Student: How can an antibody grip a site that mixes acidic side chains, exposed backbone and greasy patches? The target is a cyclic-phosphate processing Receiver domain-containing protein.

Its sequence: MINVYLDDIRPCPRGFVAARSAEECLLLLTECEVDILSLDYELGFGQPNGLAVVHGLIAANKYPKRIFVHSSSMLGRANMVRDLRAANPAGVEVHDGPMPPSVLREAAEERRDA

The starting Fv: VH: QVQLQESGPGLVKPSETLSLTCTVSGFSDSTTRYHWVRQAPGKGLEWLGVINLLGRTGYNTPFTSRLTISVDTSKNQFSLKLSSVTAADTAVYYCAREDDSAFAHWGQGTLVTVSS VL: EIVLTQSPDFQSVTPKEKVTITCRASQSIYVDLHWYQQKPDQSPKLLIKHTNVLESGIPSRFSGSGSGTDFTLTINSLEAEDAATYYCQQGFMGPRTFGQGTKLEIK

Folding the sequences together gives this model.
Amino acid sequence: MINVYLDDIRPCPRGFVAARSAEECLLLLTECEVDILSLDYELGFGQPNGLAVVHGLIAANKYPKRIFVHSSSMLGRANMVRDLRAANPAGVEVHDGPMPPSVLREAAEERRDA
Amino acid sequence: QVQLQESGPGLVKPSETLSLTCTVSGFSDSTTRYHWVRQAPGKGLEWLGVINLLGRTGYNTPFTSRLTISVDTSKNQFSLKLSSVTAADTAVYYCAREDDSAFAHWGQGTLVTVSS
Amino acid sequence: EIVLTQSPDFQSVTPKEKVTITCRASQSIYVDLHWYQQKPDQSPKLLIKHTNVLESGIPSRFSGSGSGTDFTLTINSLEAEDAATYYCQQGFMGPRTFGQGTKLEIK
Repeated sequence: MINVYLDDIRPCPRGFVAARSAEECLLLLTECEVDILSLDYELGFGQPNGLAVVHGLIAANKYPKRIFVHSSSMLGRANMVRDLRAANPAGVEVHDGPMPPSVLREAAEERRDA
Repeated sequence: QVQLQESGPGLVKPSETLSLTCTVSGFSDSTTRYHWVRQAPGKGLEWLGVINLLGRTGYNTPFTSRLTISVDTSKNQFSLKLSSVTAADTAVYYCAREDDSAFAHWGQGTLVTVSS
Repeated sequence: EIVLTQSPDFQSVTPKEKVTITCRASQSIYVDLHWYQQKPDQSPKLLIKHTNVLESGIPSRFSGSGSGTDFTLTINSLEAEDAATYYCQQGFMGPRTFGQGTKLEIK
């Protein structure tokens, strides 16, 4: 399993694979088994924002085990979380906020052991 | 309460470069995006481009060859240069700050006339 | 590029009546649609973010609805001060776009 961090600008945390676009993120979610997905809302020029990833997950009915939304956009985050929770994916954690330090440490330690 | 203010020459000759500066009351987050939007007299709003404090830009397709947006964080300013102007570039030019993908904060606008 | 088409282009309206303005997107923008009011010789003013969230200080007679490609701005009891031009704008994709505008005048 891998961990995916979707952000067009911020440094990727240790133990994560970076996705710099919605298209890259959806490709990783399709081709890999994902444990932790952390989503931003606002992404770079020339591509859709993070809602596209949320709706791609819903349409494919294939989810990571844990989803966090680390965006500072209050309405973007609220819309992403609302749509994921309305889809109600069984066995999937949906968190309204960024990863806490304990999750970041867990992911960093997994990469070291791999 | 962020404040934005456009400044620059109000008259530009055809074929020359239109140059404007937006002064912002304060920059803070490097991911925050700032935009240029214009409005020809009696016409609608036209988005020109965007910049963030890291200097990453995006331009509207018709302007990719003529438009440059830049930022000077030490002066709390971002700027627009539009080269090879014609009468079609006569407009009120606005700078704006993005919040939640919407343009929540606008400058007052500055009229730029392209005329001989 | 996402094209936003507003309807109508122009409407002459009586005070106290309900006004509806539509915005249609050329592809789904989910809920990333915003509404602005612009009075003559003024900067645009943000009214509504994300389809239906009123900006602070905007009167409750303004409301928004829709999703996907079809969006509506409603003014539920027009006041004389609401005479203005209204624009929709999509925030979903990098080249930001505006609708062509809808001008409201008081009869």

Tutor: It must cover the nonpolar surface while compensating polar groups for the water they lose. Every structure and outcome here is computed, not measured. Numbering runs sequentially along each chain; H: and L: mark the antibody's heavy and light chains, and unprefixed residues are the target's.

Student: In the first round, how does H:arginine 33 to phenylalanine, with L:tyrosine 30 to phenylalanine and L:methionine 93 to leucine, compare with the start?

Tutor: Its predicted affinity falls far short. H:Arg33 has a salt bridge to Glu42 and a hydrogen bond to the Leu43 backbone, which phenylalanine cannot supply. Without a reliable pose, though, no single mutation can be blamed. The start remains the parent sequence, which only an improvement replaces.

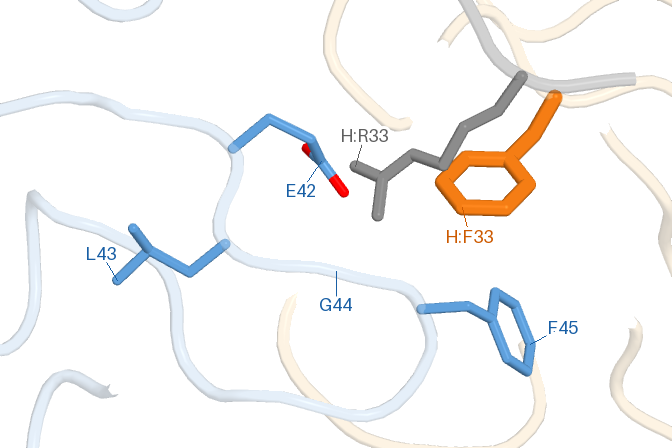
H:arginine 33 to phenylalanine near Glu42 and Leu43, with the old side chain gray, the new orange and the target blue. Dashes in these pictures mark polar contacts in a single prediction; a bond that most other predictions lack is treated as absent in the text.

Student: Rate L:tyrosine 30 to arginine with L:aspartate 32 to glutamate: helps, hurts or neutral?

Tutor: It hurts badly in the prediction, leaving the docking uncertain. L:Tyr30 rests against Leu51 and His55, while L:Asp32 hydrogen-bonds to Tyr41 and Asn49. Putting a charge beside leucine may be costly, but this round cannot separate the mutations.

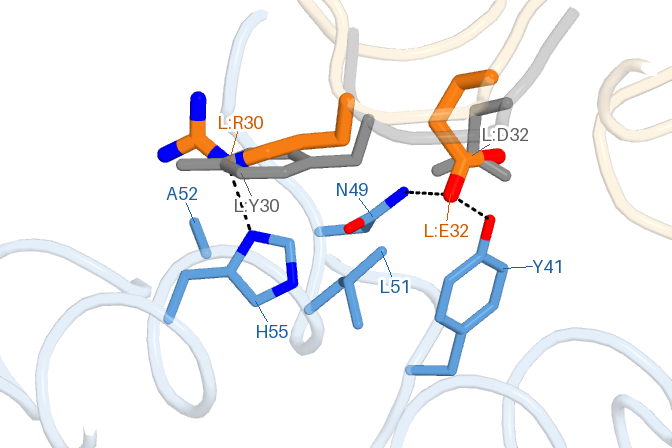
L:aspartate 32 to glutamate and L:tyrosine 30 to arginine near Tyr41, Leu51 and His55.

Student: Do H:arginine 56 to serine, H:aspartate 100 to isoleucine and L:glycine 91 to glutamate improve binding?

Tutor: No, modelled binding is much worse, with no dependable pose. H:Asp100 hydrogen-bonds to the backbone of Met74 and Leu75, where a helix begins, and H:Arg56 to that of Asp8. Losing those partners is a plausible cause.

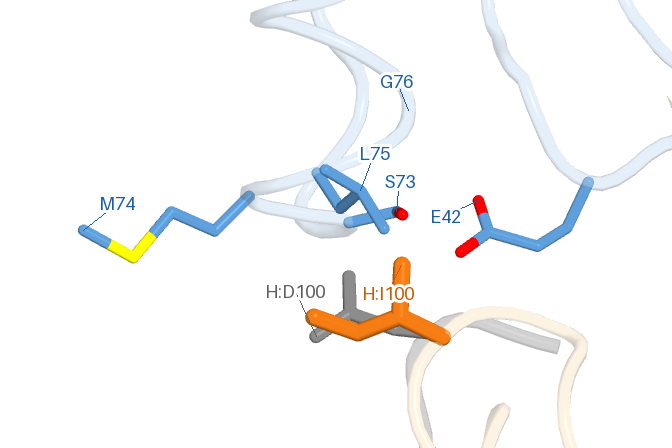
H:aspartate 100 to isoleucine near Met74 and Leu75.

Student: Which way do H:threonine 31 to isoleucine, H:threonine 32 to isoleucine and H:glutamate 98 to arginine push binding?

Tutor: Upward, by prediction, and all three enter the parent sequence. H:Glu98 puts a negative charge beside Glu42, whereas H:Arg98 forms a salt bridge with it. H:Arg33 switches its own bridge to Asp8 and releases Leu43. H:Ile31 adds Arg10 to the existing packing against Ile9, while H:Ile32 makes no lasting contact. Turning repulsion into attraction probably helps, although it is not tested alone.

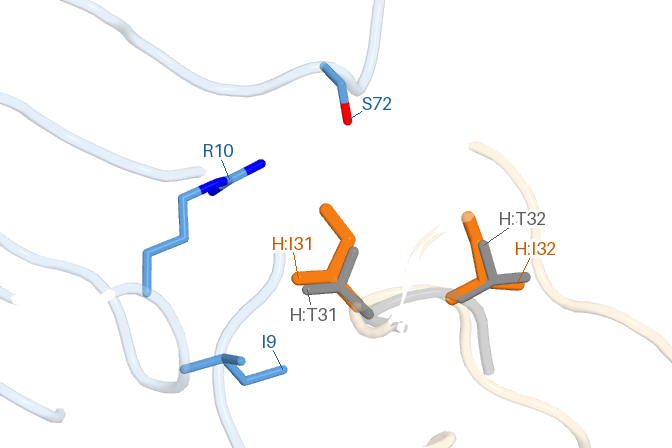
H:threonine 31 to isoleucine and H:threonine 32 to isoleucine near Ile9 and Arg10.

Student: Where does H:arginine 33 to serine, with H:aspartate 100 to leucine and L:aspartate 32 to tyrosine, rank?

Tutor: Far below the parent sequence in computed binding. No clear pose emerges, perhaps because three charged groups vanish together: the partners of Asp8, of the helix backbone, and of Tyr41 and Asn49.

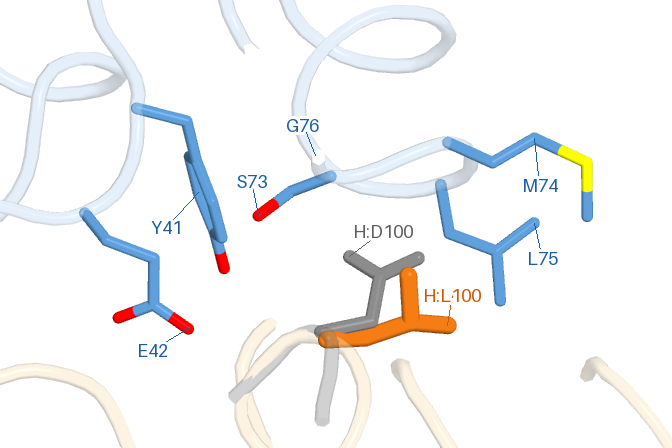
H:aspartate 100 to leucine, overlaid on the parent pose near Met74, Leu75 and Gly76.

Student: How should I rank H:isoleucine 31 to tyrosine, H:tyrosine 59 to lysine and H:aspartate 100 to tryptophan together?

Tutor: Well below the parent sequence in predicted binding, with an unresolved placement. H:Ile31 lies against Ile9 and Arg10, and H:Asp100 now bonds to Gly76 too. Bulky rings may fit these spots poorly.

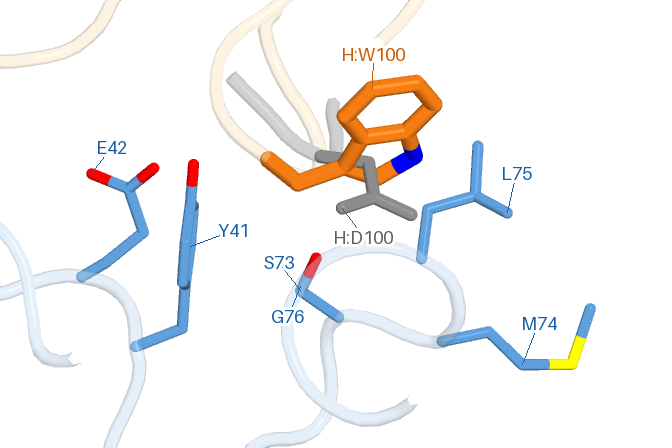
H:aspartate 100 to tryptophan near Ser73, Leu75 and Gly76.

Student: How does H:glycine 58 to isoleucine, with H:aspartate 100 to valine and H:serine 101 to tryptophan, compare?

Tutor: Expected affinity falls far short, and the pose is unreliable. Valine's side chain cannot bond to the helix, and tryptophan may crowd the space where little H:Ser101 meets Tyr41 and Glu42.

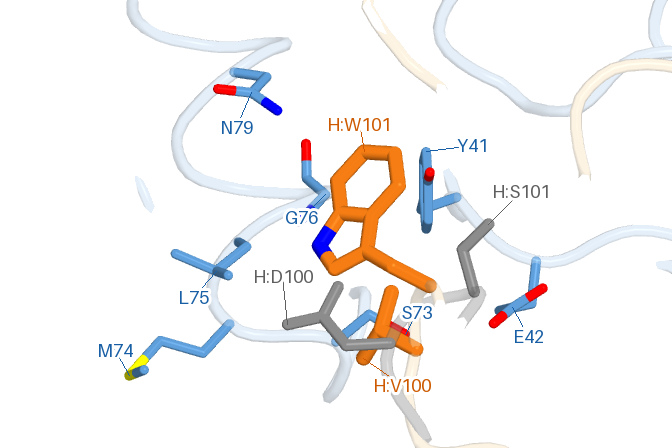
H:aspartate 100 to valine and H:serine 101 to tryptophan, overlaid on the parent pose near Tyr41 and Leu75.

Student: Is L:valine 53 to threonine helpful, harmful or neutral?

Tutor: About neutral in the model, so valine stays. Both contact Leu75; their similar branched shapes seem to matter more than the added hydroxyl.

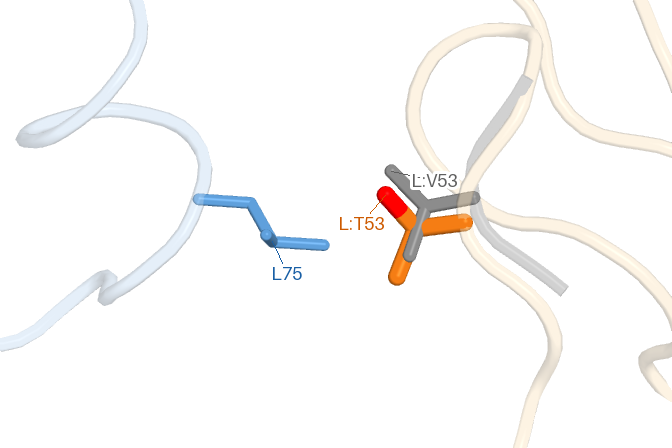
L:valine 53 to threonine beside Leu75.

Student: Does H:serine 101 to leucine improve binding?

Tutor: No, it makes predicted binding much worse. Serine nestles against Tyr41 while its backbone bonds to Glu42. This mutation alone leaves no trustworthy pose, suggesting little room for a larger, nonpolar side chain.

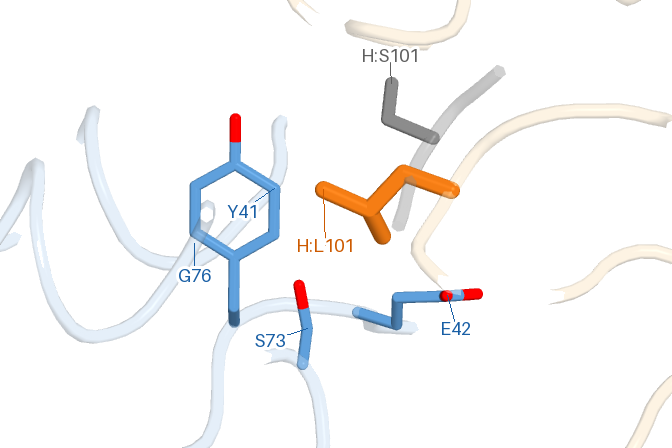
H:serine 101 to leucine near Tyr41 and Glu42.

Student: In which direction does L:aspartate 32 to glutamate alone move binding?

Tutor: Upward in the calculation, and it is kept. Glutamate preserves the hydrogen bonds to Tyr41 and Asn49 and adds packing against Tyr41 and Leu51, presumably through its extra methylene. That casts suspicion on L:Arg30 in the second round, although the parent sequence differs.

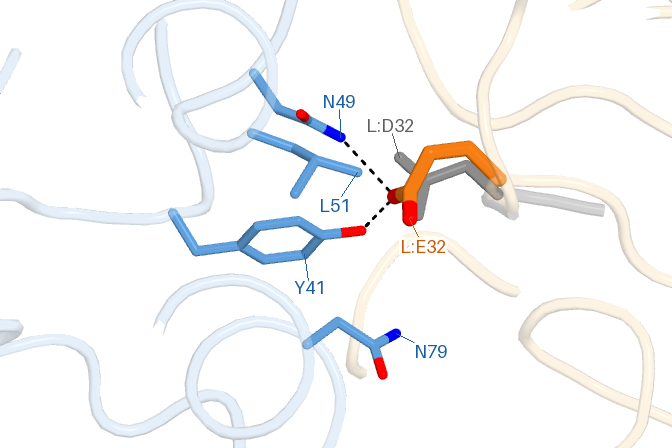
L:aspartate 32 to glutamate near Tyr41, Asn49 and Leu51.

Student: Do H:arginine 33 to tyrosine and L:glycine 94 to serine make the antibody stick better?

Tutor: Yes, predicted binding improves, and both carry forward. H:Tyr33 replaces the Asp8 salt bridge with a hydrogen bond and leans on Ile9 instead of Glu42. Where glycine only grazes the target, L:Ser94 meets Phe45 and makes backbone-to-backbone bonds with Gly46 and Gln47. L:Arg96 also gains a salt bridge to Glu42. Either mutation, or both, could be responsible.

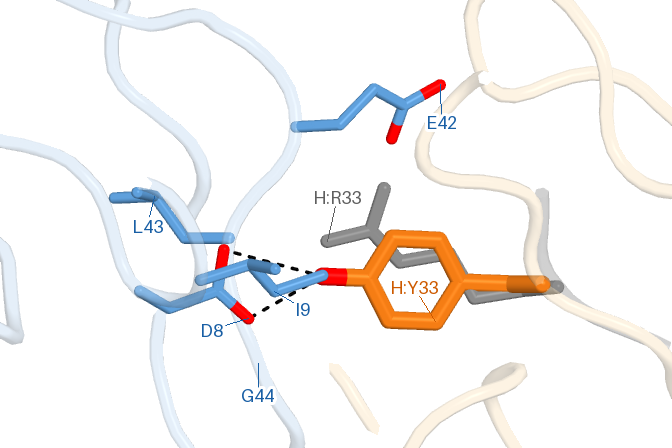
H:arginine 33 to tyrosine near Asp8, Ile9 and Glu42.

Student: Where would you place H:tyrosine 33 to phenylalanine, with H:aspartate 100 to glutamate and L:phenylalanine 92 to leucine?

Tutor: Far below the parent sequence in modelled binding. H:Phe33 loses the Asp8 bond and Ile9 packing, L:Leu92 loses Ala52, and the backbone bonds of L:Ser94 disappear. H:Glu100 retains the helix bonds, so the damage may lie elsewhere.

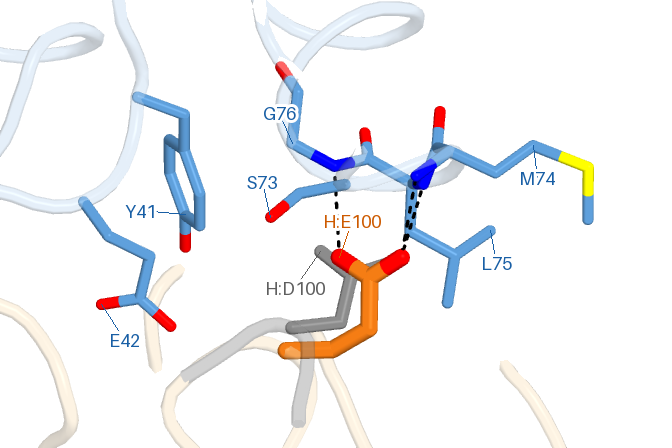
H:aspartate 100 to glutamate near Met74, Leu75 and Gly76.

Student: How does L:glutamate 32 to glycine with L:arginine 96 to serine measure up?

Tutor: It falls well short in predicted affinity. Neither replacement holds a contact, so the bonds to Tyr41 and Asn49 go, along with one Glu42 salt bridge. Both losses may contribute.

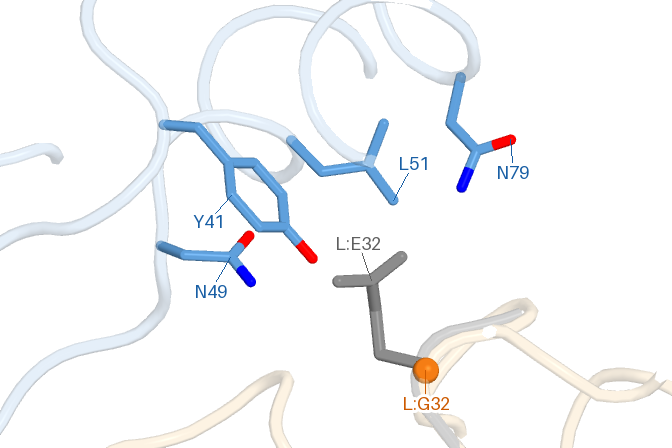
L:glutamate 32 to glycine near Tyr41 and Asn49.

Student: Do H:isoleucine 31 to phenylalanine, H:arginine 98 to phenylalanine and L:lysine 49 to histidine help or hurt?

Tutor: They hurt computed binding greatly. H:Phe31 still covers Ile9 and Arg10, and L:His49 still meets Leu75. But Glu42 loses its bridge to H:Arg98 and its bonds to the H:Asp100 and H:Ser101 backbones, making the missing arginine the likeliest cause.

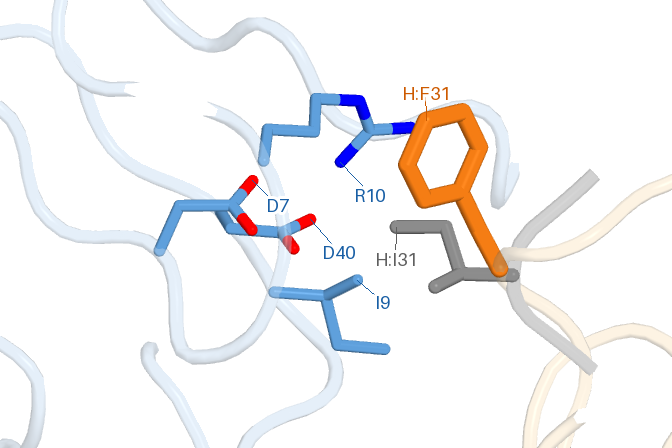
H:isoleucine 31 to phenylalanine near Ile9 and Arg10.

Student: Is binding improved by H:aspartate 100 to phenylalanine?

Tutor: No, it is predicted to be far worse, with no convincing pose. This round isolates the position. A helix's first turn exposes backbone NH groups, which a carboxylate can cap and a phenyl ring cannot. That likely explains the need for aspartate opposite Met74, Leu75 and Gly76.

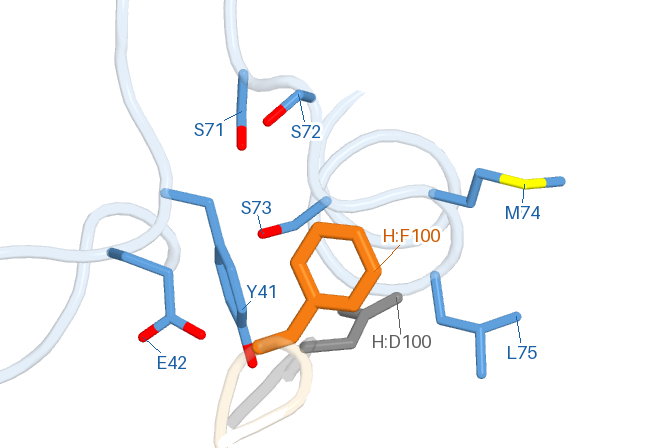
H:aspartate 100 to phenylalanine, overlaid on the parent pose near Met74 and Leu75.

Student: Which way does binding go with H:tyrosine 33 to phenylalanine, H:arginine 56 to lysine and H:tyrosine 59 to tryptophan?

Tutor: Sharply downward in the model. H:Phe33 keeps Ile9 but lacks the hydroxyl for Asp8. H:Ile31 also slips off Ile9, and L:Ser94 loses its Gln47 bond. The other two mutated residues scarcely reach the target, which points to the hydroxyl without proving it.

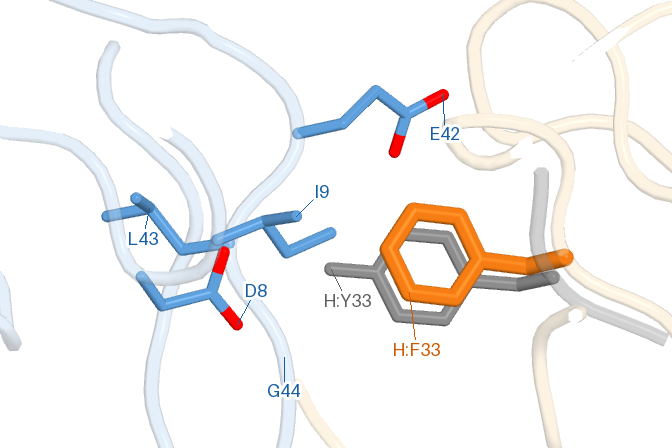
H:tyrosine 33 to phenylalanine near Asp8 and Ile9.

Student: Do H:serine 101 to histidine, L:valine 53 to isoleucine and L:phenylalanine 92 to glutamine tighten the grip?

Tutor: No, expected binding is much weaker, and the placement is uncertain. Histidine may crowd Tyr41 where serine hydrogen-bonds to it, and glutamine removes the ring lying against Pro48 and Ala52.

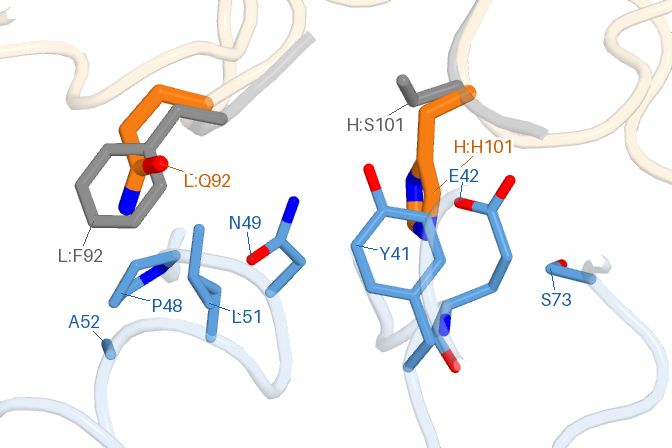
L:phenylalanine 92 to glutamine and H:serine 101 to histidine, overlaid on the parent pose near Tyr41, Pro48 and Ala52.

Student: Which design is best overall?

Tutor: The one carrying H:Ile31, H:Ile32, H:Tyr33, H:Arg98, L:Glu32 and L:Ser94. It is predicted to bind far better than the start, through a confidently modelled interface.

Its sequence: VH: QVQLQESGPGLVKPSETLSLTCTVSGFSDSIIYYHWVRQAPGKGLEWLGVINLLGRTGYNTPFTSRLTISVDTSKNQFSLKLSSVTAADTAVYYCARRDDSAFAHWGQGTLVTVSS VL: EIVLTQSPDFQSVTPKEKVTITCRASQSIYVELHWYQQKPDQSPKLLIKHTNVLESGIPSRFSGSGSGTDFTLTINSLEAEDAATYYCQQGFMSPRTFGQGTKLEIK

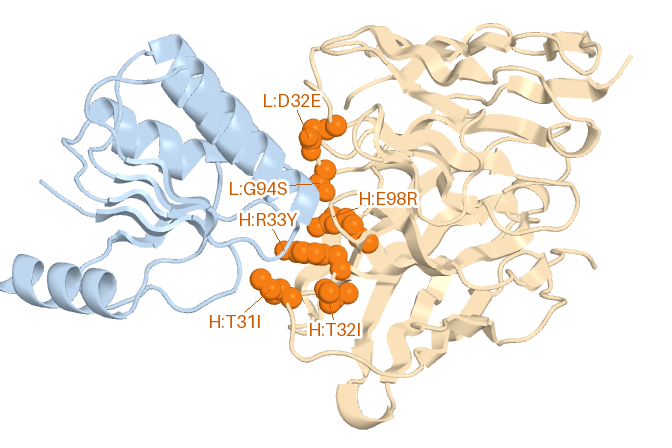
The final complex, with the target pale blue, the antibody pale orange and the mutated side chains as orange spheres.

Student: So what does this target want?

Tutor: The predictions favor positive partners for Glu42, namely H:Arg98 and L:Arg96, and carboxylates in two places: H:Asp100 at the start of the helix and L:Glu32 against Tyr41 and Asn49. They favor a hydrogen-bonding ring, H:Tyr33, by Asp8 and Ile9, nonpolar packing from H:Ile31, L:Tyr30 and L:Phe92, and small residues with backbone bonds, H:Ser101 and L:Ser94. Several of these preferences rest on combined mutations. They argue against an acid facing Glu42 and, most directly, against replacing H:Asp100 or H:Ser101 with something bulky and nonpolar.